Researcher: The target is a LysR family transcriptional regulator from Chloroflexota: MTNEAAGRIFSGVINSALEAVRAASVATQKAEKQIEAFATFAMFDPTTGDESGAPNVTVKEMKTALAVAKTSSFTEAAKGLGMSQPGLSRQIQRVEKAYGINLFYRRSAGAEVTPGGSLVLEAFSDALNALARSFEAATKLS

The starting nanobody, numbered sequentially along its chain, is: QVQLVESGGGLVQVGGSLRLSCVVSGSLRSLGEMGWYRQAPGKRREMVADITYGGDTDYAGSVKGRFTISRDNAKKTSYLQMNNVKPEDTGVYYCRLFYARSYWGQGTQVTVSS

Co-folded model of the target and the binder:
């Protein structure tokens, strides 16, 4: 199965599951756990398939994706980060290729987060928060 | 469901001070960036201040040096300390939490009078 074919199949399933959770509300914790497990699987590169198959995404790339989500604009995110818009777009495309899904809908001038993108960006936020906590822990030791 | 509740708005004299608070409640795995935005009548909503989970801050140029954003992660609260307020600071102030998507409060009115 190719990365592109796997990505299209998984994106369709993720969108359907996220719509179900939205309609049911946050009271359904079991459904949330199923979607989190599926989003973790959808982050897998199907061509590698092993424990080391997690996407290789840098902290800078995580911050860049979150900036686009925050502003809903590639142009505004690039301005805020001091990057060219084409350079920022290439970074986002690299992250999307690594995950095999689109993080953002490609529509006019705006950038709307896809349902699968929302789950990936939550993971990026959690990772950055963990790094912040680790720095706090290290300074406590000094 | 995630809810953001602002408090501390009201009437303040030019040159005075006001402190806004925003408490986040509901089910989230973690907190993200928190911030304050404002909207004057007939104008677009604009960023006033942002603060990351780790404490890094950013301010609009018009408030830099006068306003201070802070957060208490244990209380899930952000604060905006507004000092030396000016008439142009008048507007509805909205709390924002960004965690993969934006969550917004309902807003609190700040009115600066002479």
């Amino acid at each position: 199965m190719t990365n592109e074919a796997a990505g299209r199949i998984f994106s369709g399933v993720i969108n359907s599951a996220l719509e179900a959770v939205r309609a049911a509300s946050v009271a359904t914790q079991k459904a949330e756990k199923q979607i989190e497990a599926f989003a973790t699987f959808a982050m897998f590169d199907p061509t590698t398939g092993d424990e080391s198959g997690a996407p290789n995404v840098t902290v800078k790339e995580m911050k860049t994706a979150l900036a686009v989500a925050k502003t809903s604009s590639f142009t505004e995110a690039a301005k805020g980060l001091g990057m060219s818009q084409p350079g920022l777009s290439r970074q986002i495309q690299r992250v999307e290729k690594a995950y095999g899904i689109n993080l953002f809908y490609r529509r006019s001038a705006g950038a709307e987060v896809t349902p699968g993108g929302s789950l990936v960006l939550e993971a990026f936020s959690d990772a950055l928060n963990a790094l912040a906590r680790s720095f706090e822990a290290a300074t406590k030791l000094s | 469901q995630v809810q953001l509740v602002e408090s501390g708005g009201g009437l303040v004299q030019v040159g005075g001070s006001l402190r806004l608070s925003c408490v986040v409640s509901g089910s989230l795995r973690s907190l993200g960036e928190m911030g304050w935005y404002r909207q004057a009548p007939g104008k677009r909503r604009e960023m006033v201040a942002d603060i990351t989970y780790g404490g890094d801050t950013d301010y609009a140029g018009s408030v830099k040096g006068r306003f201070t954003i802070s957060r208490d992660n244990a209380k899930k609260t952000s604060y905006l300390q507004m000092n030396n307020v000016k008439p142009e600071d008048t507007g509805v102030y909205y709390c924002r939490l960004f965690y993969a998507r934006s969550y917004w409060g309902q807003g609190t009115q700040v009115t600066v009078s002479s």

Modeller: All structures and binding effects here are computed, with nothing measured at the bench.

Researcher: What happens if the nanobody has threonine in place of Arg29, asparagine in place of Arg96, tryptophan in place of Phe98 and glycine in place of Ala100?

Modeller: That variant is predicted to be damaging. In the starting design, Arg29 in CDR1 forms salt bridges with target Glu122 and Asp126. In CDR3, Arg96 and Phe98 meet target Lys70, and Ala100 rests on target Leu121 and Glu122. Removing the arginines may cost polar contacts, but the variant cannot be placed reliably, and no single change can be blamed.

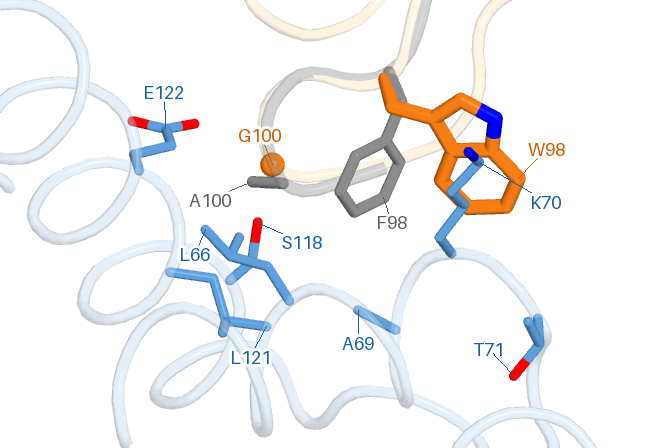
Tryptophan in place of Phe98 and glycine in place of Ala100 are overlaid on the earlier pose, with old side chains gray, new ones orange and target residues, including Lys70 and Leu121, blue. Only one of the repeated predictions is pictured each time, with dashes for its possible hydrogen bonds; the text follows the consensus of the predictions, so the two can differ.

Researcher: And phenylalanine in place of Gly54, in CDR2?

Modeller: On the starting design, it is predicted to be damaging. Gly54 only grazes target Ala132. The ring's position is uncertain, so the contacts do not explain the result.

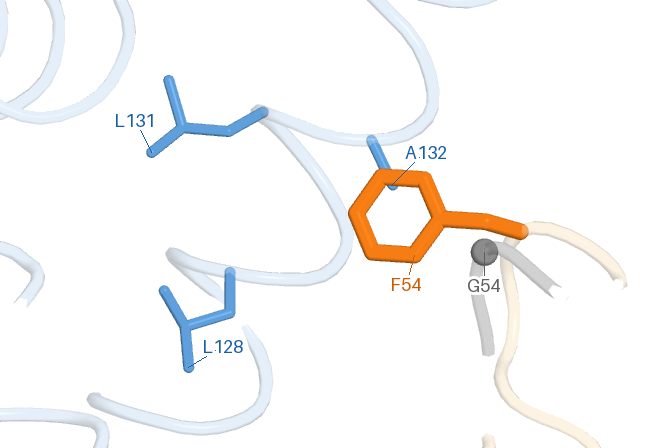
Phenylalanine in place of Gly54 is shown with target Leu128, Leu131 and Ala132.

Researcher: What about lysine in place of Arg29, arginine in place of Glu33, proline in place of Asp50 and arginine in place of Tyr53?

Modeller: Together they are predicted to be damaging. Binder Glu33 and Asp50 both form salt bridges with target Lys70. Reversing one charge and removing the other could repel that lysine, though there is no dependable pose, and the other changes may contribute.

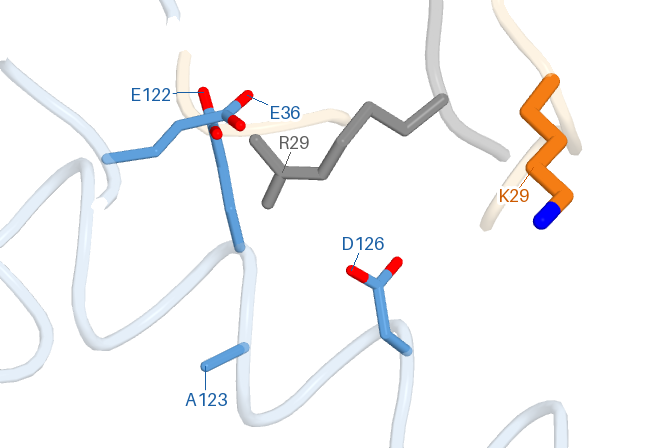
Lysine in place of Arg29 is overlaid on the earlier pose by target Glu122 and Asp126.

Researcher: Suppose we put tyrosine in place of Leu31, glutamate in place of Asp50, valine in place of Tyr53 and proline in place of Tyr99.

Modeller: The predicted effect is damaging, so the starting design remains the current lead. Its Tyr99 lies along target Glu122, Ser125 and Asp126, hydrogen bonding to the aspartate. Proline cannot donate that bond and may bend CDR3, which is one possible cause in a variant whose arrangement is unresolved.

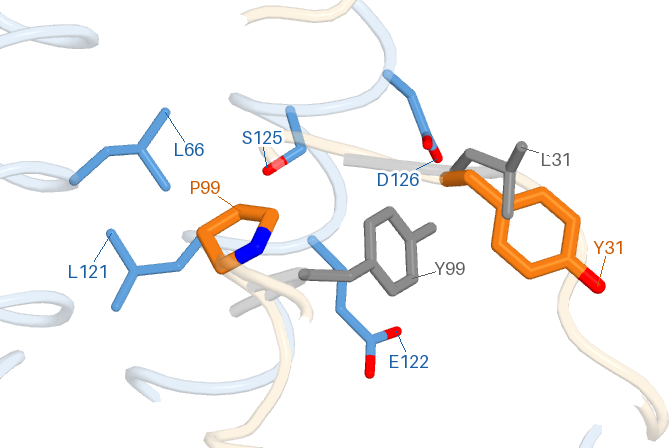
Proline in place of Tyr99 and tyrosine in place of Leu31 appear on the earlier pose with target Glu122, Ser125 and Asp126.

Researcher: How about isoleucine in place of Tyr53, phenylalanine in place of Gly54, isoleucine in place of Phe98 and arginine in place of Tyr99?

Modeller: This is predicted to be strongly advantageous, and it becomes the current lead. The nanobody shifts on the target. Where Tyr53 lay against target Asn129 and Arg133, Ile53 meets Leu128 and Asn129. Phe54 reaches target Lys63, Leu128, Leu131, Ala132 and Phe135, a largely hydrophobic patch that suits an aromatic ring.

In CDR3, Ile98 keeps the contact with target Lys70 but gives up Leu66 and Ala69. Arg99 still touches target Ser125, and its positive charge suits the neighbouring acids: it forms salt bridges with Glu122 and Asp126 and hydrogen bonds to the Glu122 backbone.

Elsewhere, binder Ala100 gains a backbone hydrogen bond to Glu122, and binder Ser30 settles against Asn129. The binder's Arg29 loses its bridge to Glu122, and its Arg96 stops packing against Lys70. No change earns the credit alone. Since Phe54 by itself is unfavorable, it probably needs some of its companions to fit.

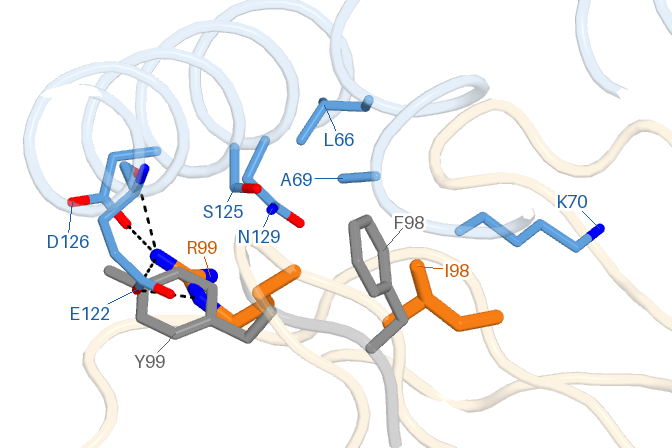
Arginine in place of Tyr99 and isoleucine in place of Phe98 are shown with target Lys70, Glu122 and Asp126.

Researcher: From there, what of phenylalanine in place of Gly32, aspartate in place of Glu33, phenylalanine in place of Ile53 and tyrosine in place of Phe54?

Modeller: That set is predicted to be severely damaging, with no clear binding mode. Binder Gly32 and Ile53 sit by target Asn129, where added rings could crowd the helix. The shorter aspartate might also struggle to reach target Lys70, but these effects cannot be separated.

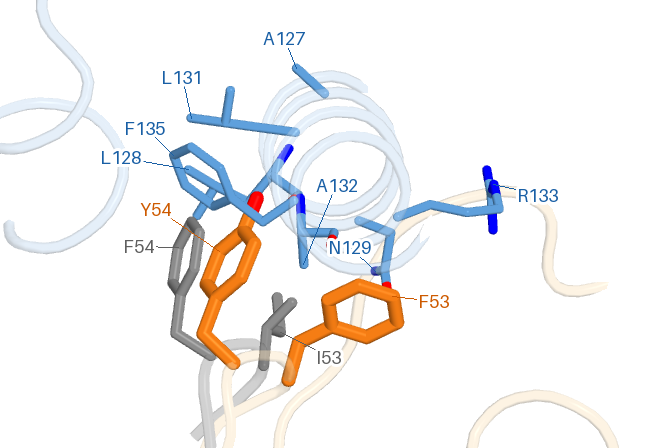
Tyrosine in place of Phe54 and phenylalanine in place of Ile53 appear on the earlier pose with target Leu128, Asn129 and Ala132.

Researcher: What does methionine in place of Leu31 do?

Modeller: It is predicted to be tolerated, making no real difference, and is not carried forward. Both residues hydrogen bond to target Asn129 through the CDR1 backbone, which probably explains why a similar side chain serves equally well.

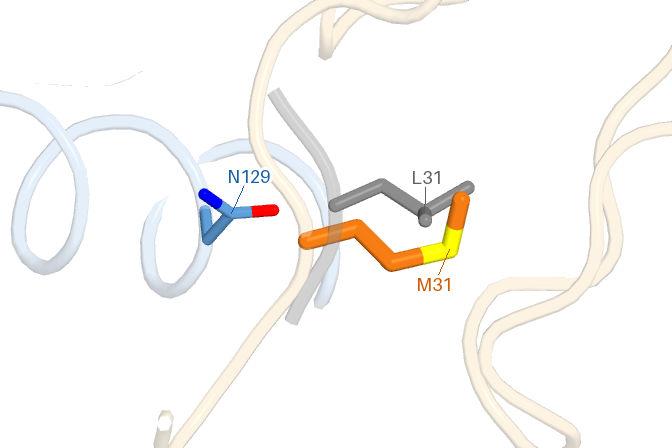
Methionine in place of Leu31 is shown beside target Asn129.

Researcher: And tyrosine in place of Phe54, by itself?

Modeller: Highly damaging, according to the prediction. Tyrosine adds only a hydroxyl, but Phe54 lies among target Leu128, Leu131 and Phe135, where that group may find neither room nor a hydrogen-bonding partner. There is no trustworthy pose to confirm this.

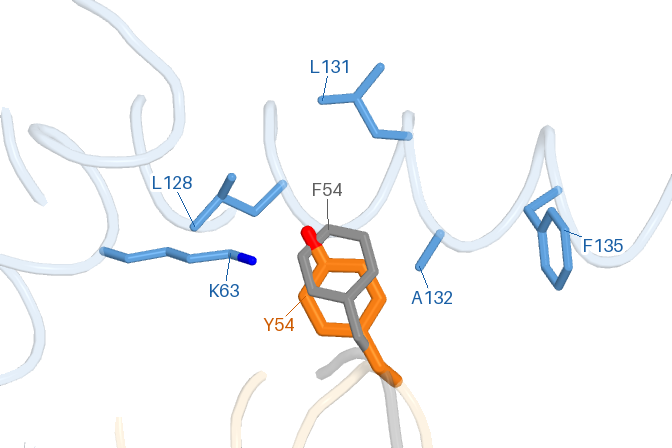
Tyrosine in place of Phe54 is shown with target Lys63, Leu128, Leu131 and Phe135.

Researcher: Take tyrosine in place of Ile53, glycine in place of Phe54, lysine in place of Arg99 and glycine in place of Ala100.

Modeller: The combination is predicted to be very damaging, and its placement is uncertain. Restoring the original CDR2 removes the ring covering the target's hydrophobic patch. Lysine keeps the charge but may span target Glu122 and Asp126 less well than arginine, while glycine removes the methyl group against target Ser118 and Leu121. Any of these could matter.

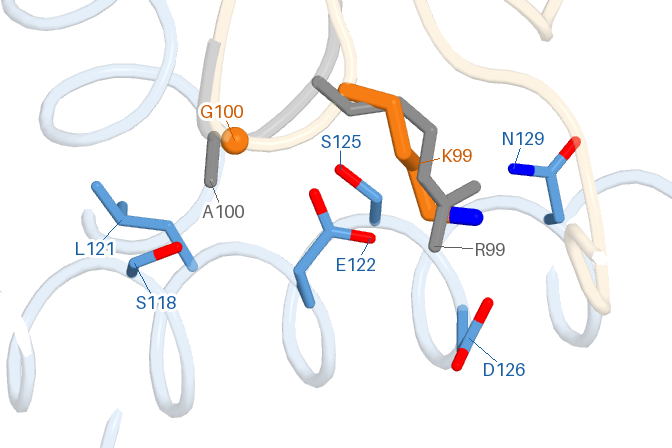
Lysine in place of Arg99 and glycine in place of Ala100 are laid onto the earlier pose near target Leu121, Glu122 and Asp126.

Researcher: How does tyrosine in place of Glu33 fare?

Modeller: This CDR1 change is predicted to be severely damaging. Glu33 lies against target Lys70 and pairs with its charge. The new contacts are unknown, but a bulky neutral ring cannot make that salt bridge, which is a likely cause.

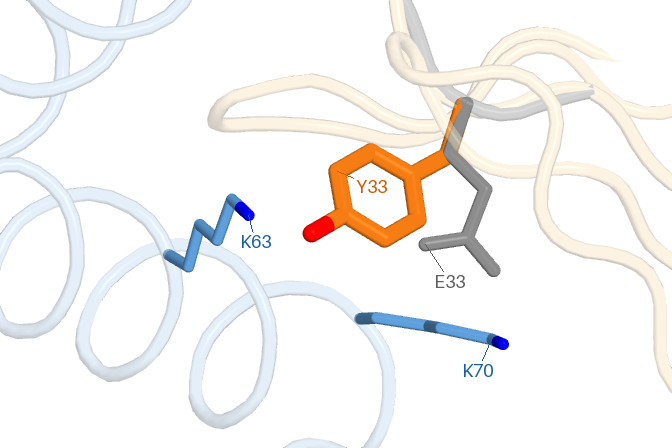
Tyrosine in place of Glu33 is overlaid on the earlier pose with target Lys63 and Lys70.

Researcher: What about glycine in place of Ile98?

Modeller: A strongly damaging effect is predicted, with no settled pose. Ile98 leans on target Lys70, whose long hydrocarbon stem suits a nonpolar neighbour. Glycine has no side chain to offer and may also loosen CDR3.

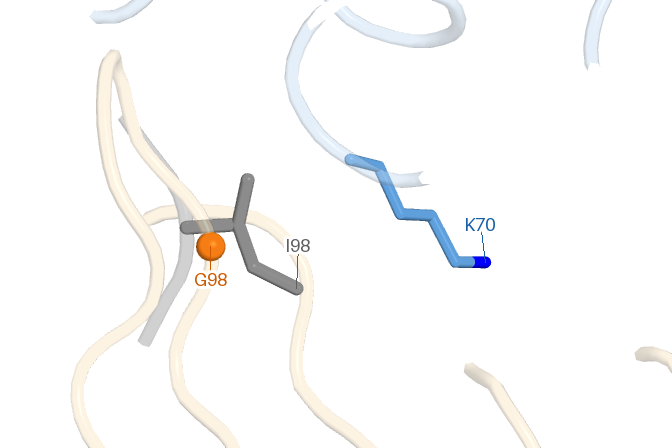
Glycine in place of Ile98 is shown beside target Lys70.

Researcher: And valine in place of Phe54?

Modeller: It is predicted to be highly damaging. Valine is hydrophobic but probably too short to cover the target patch from Lys63 to Phe135, although its position is unclear. Taken with the tyrosine result, this suggests that both size and a nonpolar edge matter.

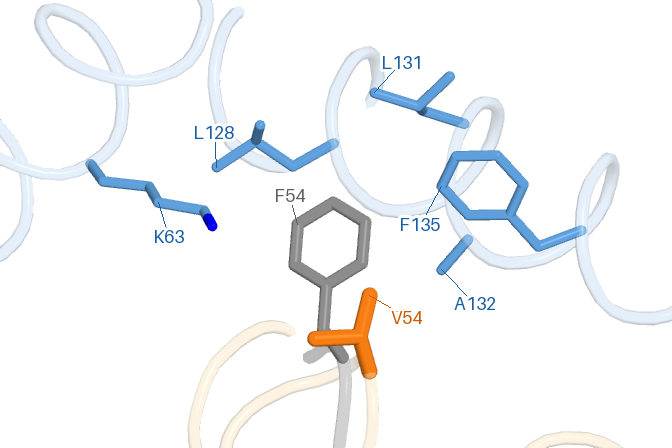
Valine in place of Phe54 appears on the earlier pose with target Leu128, Leu131 and Phe135.

Researcher: What follows from lysine in place of Arg96?

Modeller: That change is predicted to be very damaging. Arg96 in CDR3 hydrogen bonds to the backbone of target Lys70. Lysine keeps the charge, so arginine's reach and flat, hydrogen-donating tip may be what counts. The variant yields no reliable complex to check.

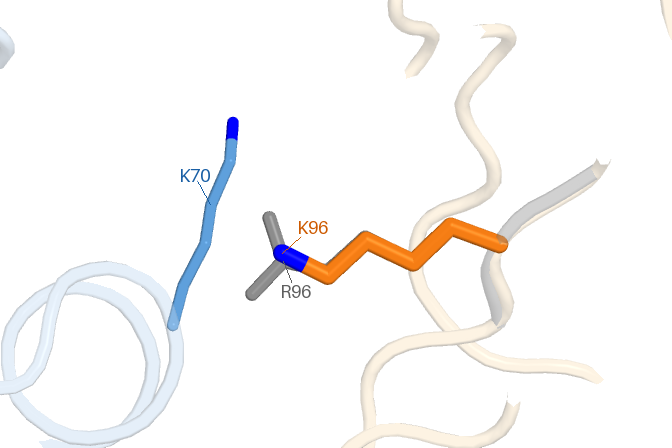
Lysine in place of Arg96 is laid onto the earlier pose beside target Lys70.

Researcher: Consider phenylalanine in place of Leu31, asparagine in place of Asp50, tyrosine in place of Ile98 and leucine in place of Arg99.

Modeller: These are predicted to be severely damaging as a group. Asparagine lacks the charge that Asp50 offers target Lys70, and leucine cannot pair with target Glu122 or Asp126. Lost salt bridges are a plausible cause, but with the geometry undetermined, the new rings could also be responsible.

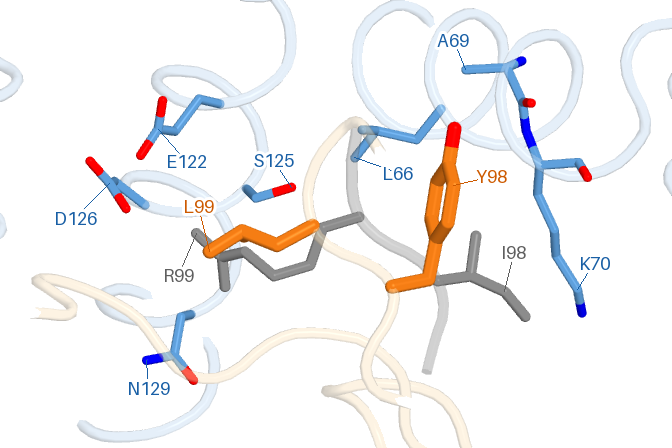
Leucine in place of Arg99 and tyrosine in place of Ile98 are shown with target Lys70, Glu122 and Asp126.

Researcher: What happens with glycine in place of Ile53?

Modeller: It is predicted to be strongly damaging, leaving the pose in doubt. Ile53 rests on target Leu128 and Asn129. Glycine removes that side chain and may make CDR2 too flexible to hold Phe54 in position.

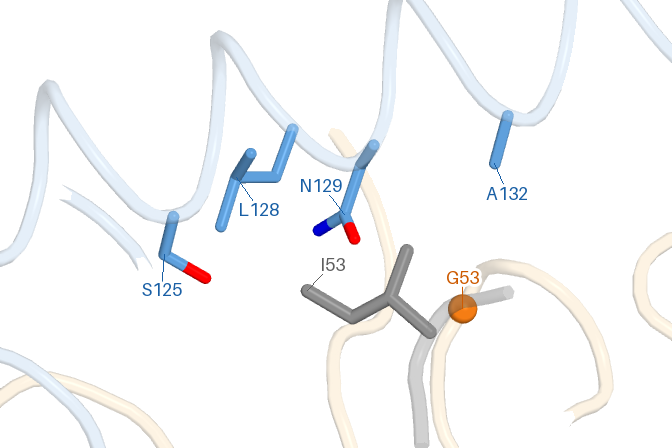
Glycine in place of Ile53 is shown with target Leu128 and Asn129.

Researcher: And asparagine in place of Ser30?

Modeller: This change is predicted to be advantageous, and the variant becomes the current lead. Ser30 in CDR1 hydrogen bonds to target Asp126 and Asn129. Asn30 gives up those bonds, stays against Asn129 and hydrogen bonds to target Arg133 instead. The longer amide reaches a turn further along the helix, which may account for the gain.

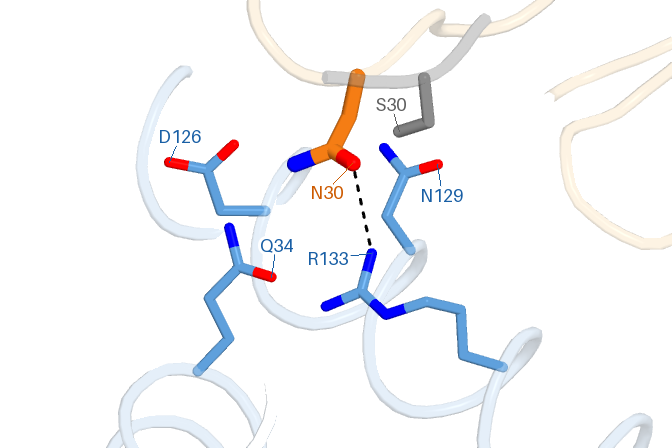
Asparagine in place of Ser30 is shown with target Asp126, Asn129 and Arg133.

Researcher: How about asparagine in place of Arg101?

Modeller: The prediction is that it is damaging, so Arg101 stays. This CDR3 arginine only brushes target Glu122, and asparagine is similarly marginal beside Ser118 and Glu122. Binder Arg99 loses its packing against target Ser125, hinting at an indirect effect on the loop, but the contacts explain little more.

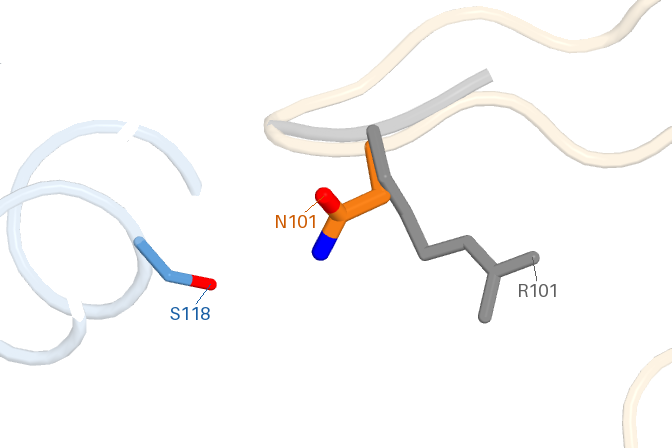
Asparagine in place of Arg101 is shown near target Ser118.

Researcher: Which design comes out best overall?

Modeller: The one with asparagine in place of Ser30, isoleucine in place of Tyr53, phenylalanine in place of Gly54, isoleucine in place of Phe98 and arginine in place of Tyr99. It is predicted to be far better than the start, with moderate confidence in its interface.

Its sequence is: QVQLVESGGGLVQVGGSLRLSCVVSGSLRNLGEMGWYRQAPGKRREMVADITIFGDTDYAGSVKGRFTISRDNAKKTSYLQMNNVKPEDTGVYYCRLIRARSYWGQGTQVTVSS

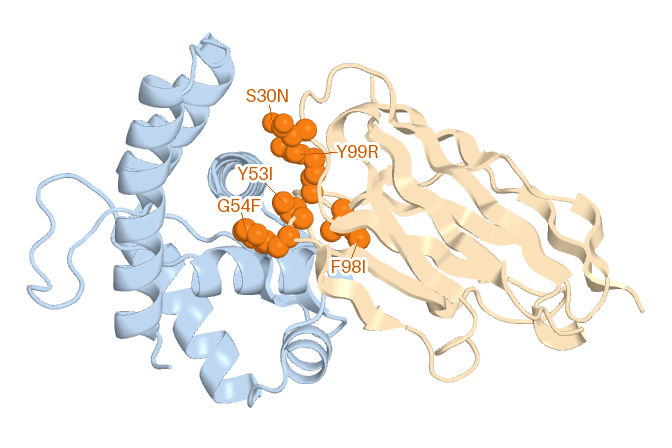
The whole final complex shows the target in pale blue and the binder in pale orange, with side chains that differ from the start as orange spheres.

Researcher: So what does this target want from a binder?

Modeller: The predictions favor engaging three areas together. The target's hydrophobic patch around Leu128, Leu131 and Ala132 suits a nonpolar ring at binder position 54 with isoleucine at 53, though the ring is favored only alongside the other loop changes. Target Lys70 suits acids at binder positions 33 and 50, an aliphatic side chain at 98, and arginine at 96 to reach its backbone. Target Glu122 and Asp126 suit arginine at binder position 99, with Ala100 fitting close by. At the edge, binder Asn30 is favored near target Arg133, and position 31 accepts leucine or methionine.

The single changes argue against shrinking Phe54 or giving it a hydroxyl, putting glycine at 53 or 98, exchanging Glu33 for a neutral ring, or treating lysine as equivalent to Arg96. Even the peripheral Arg101 is predicted to serve better than asparagine. The case for Asp50, Arg99 and Ala100 is less direct, resting on modelled contacts and variants with several changes.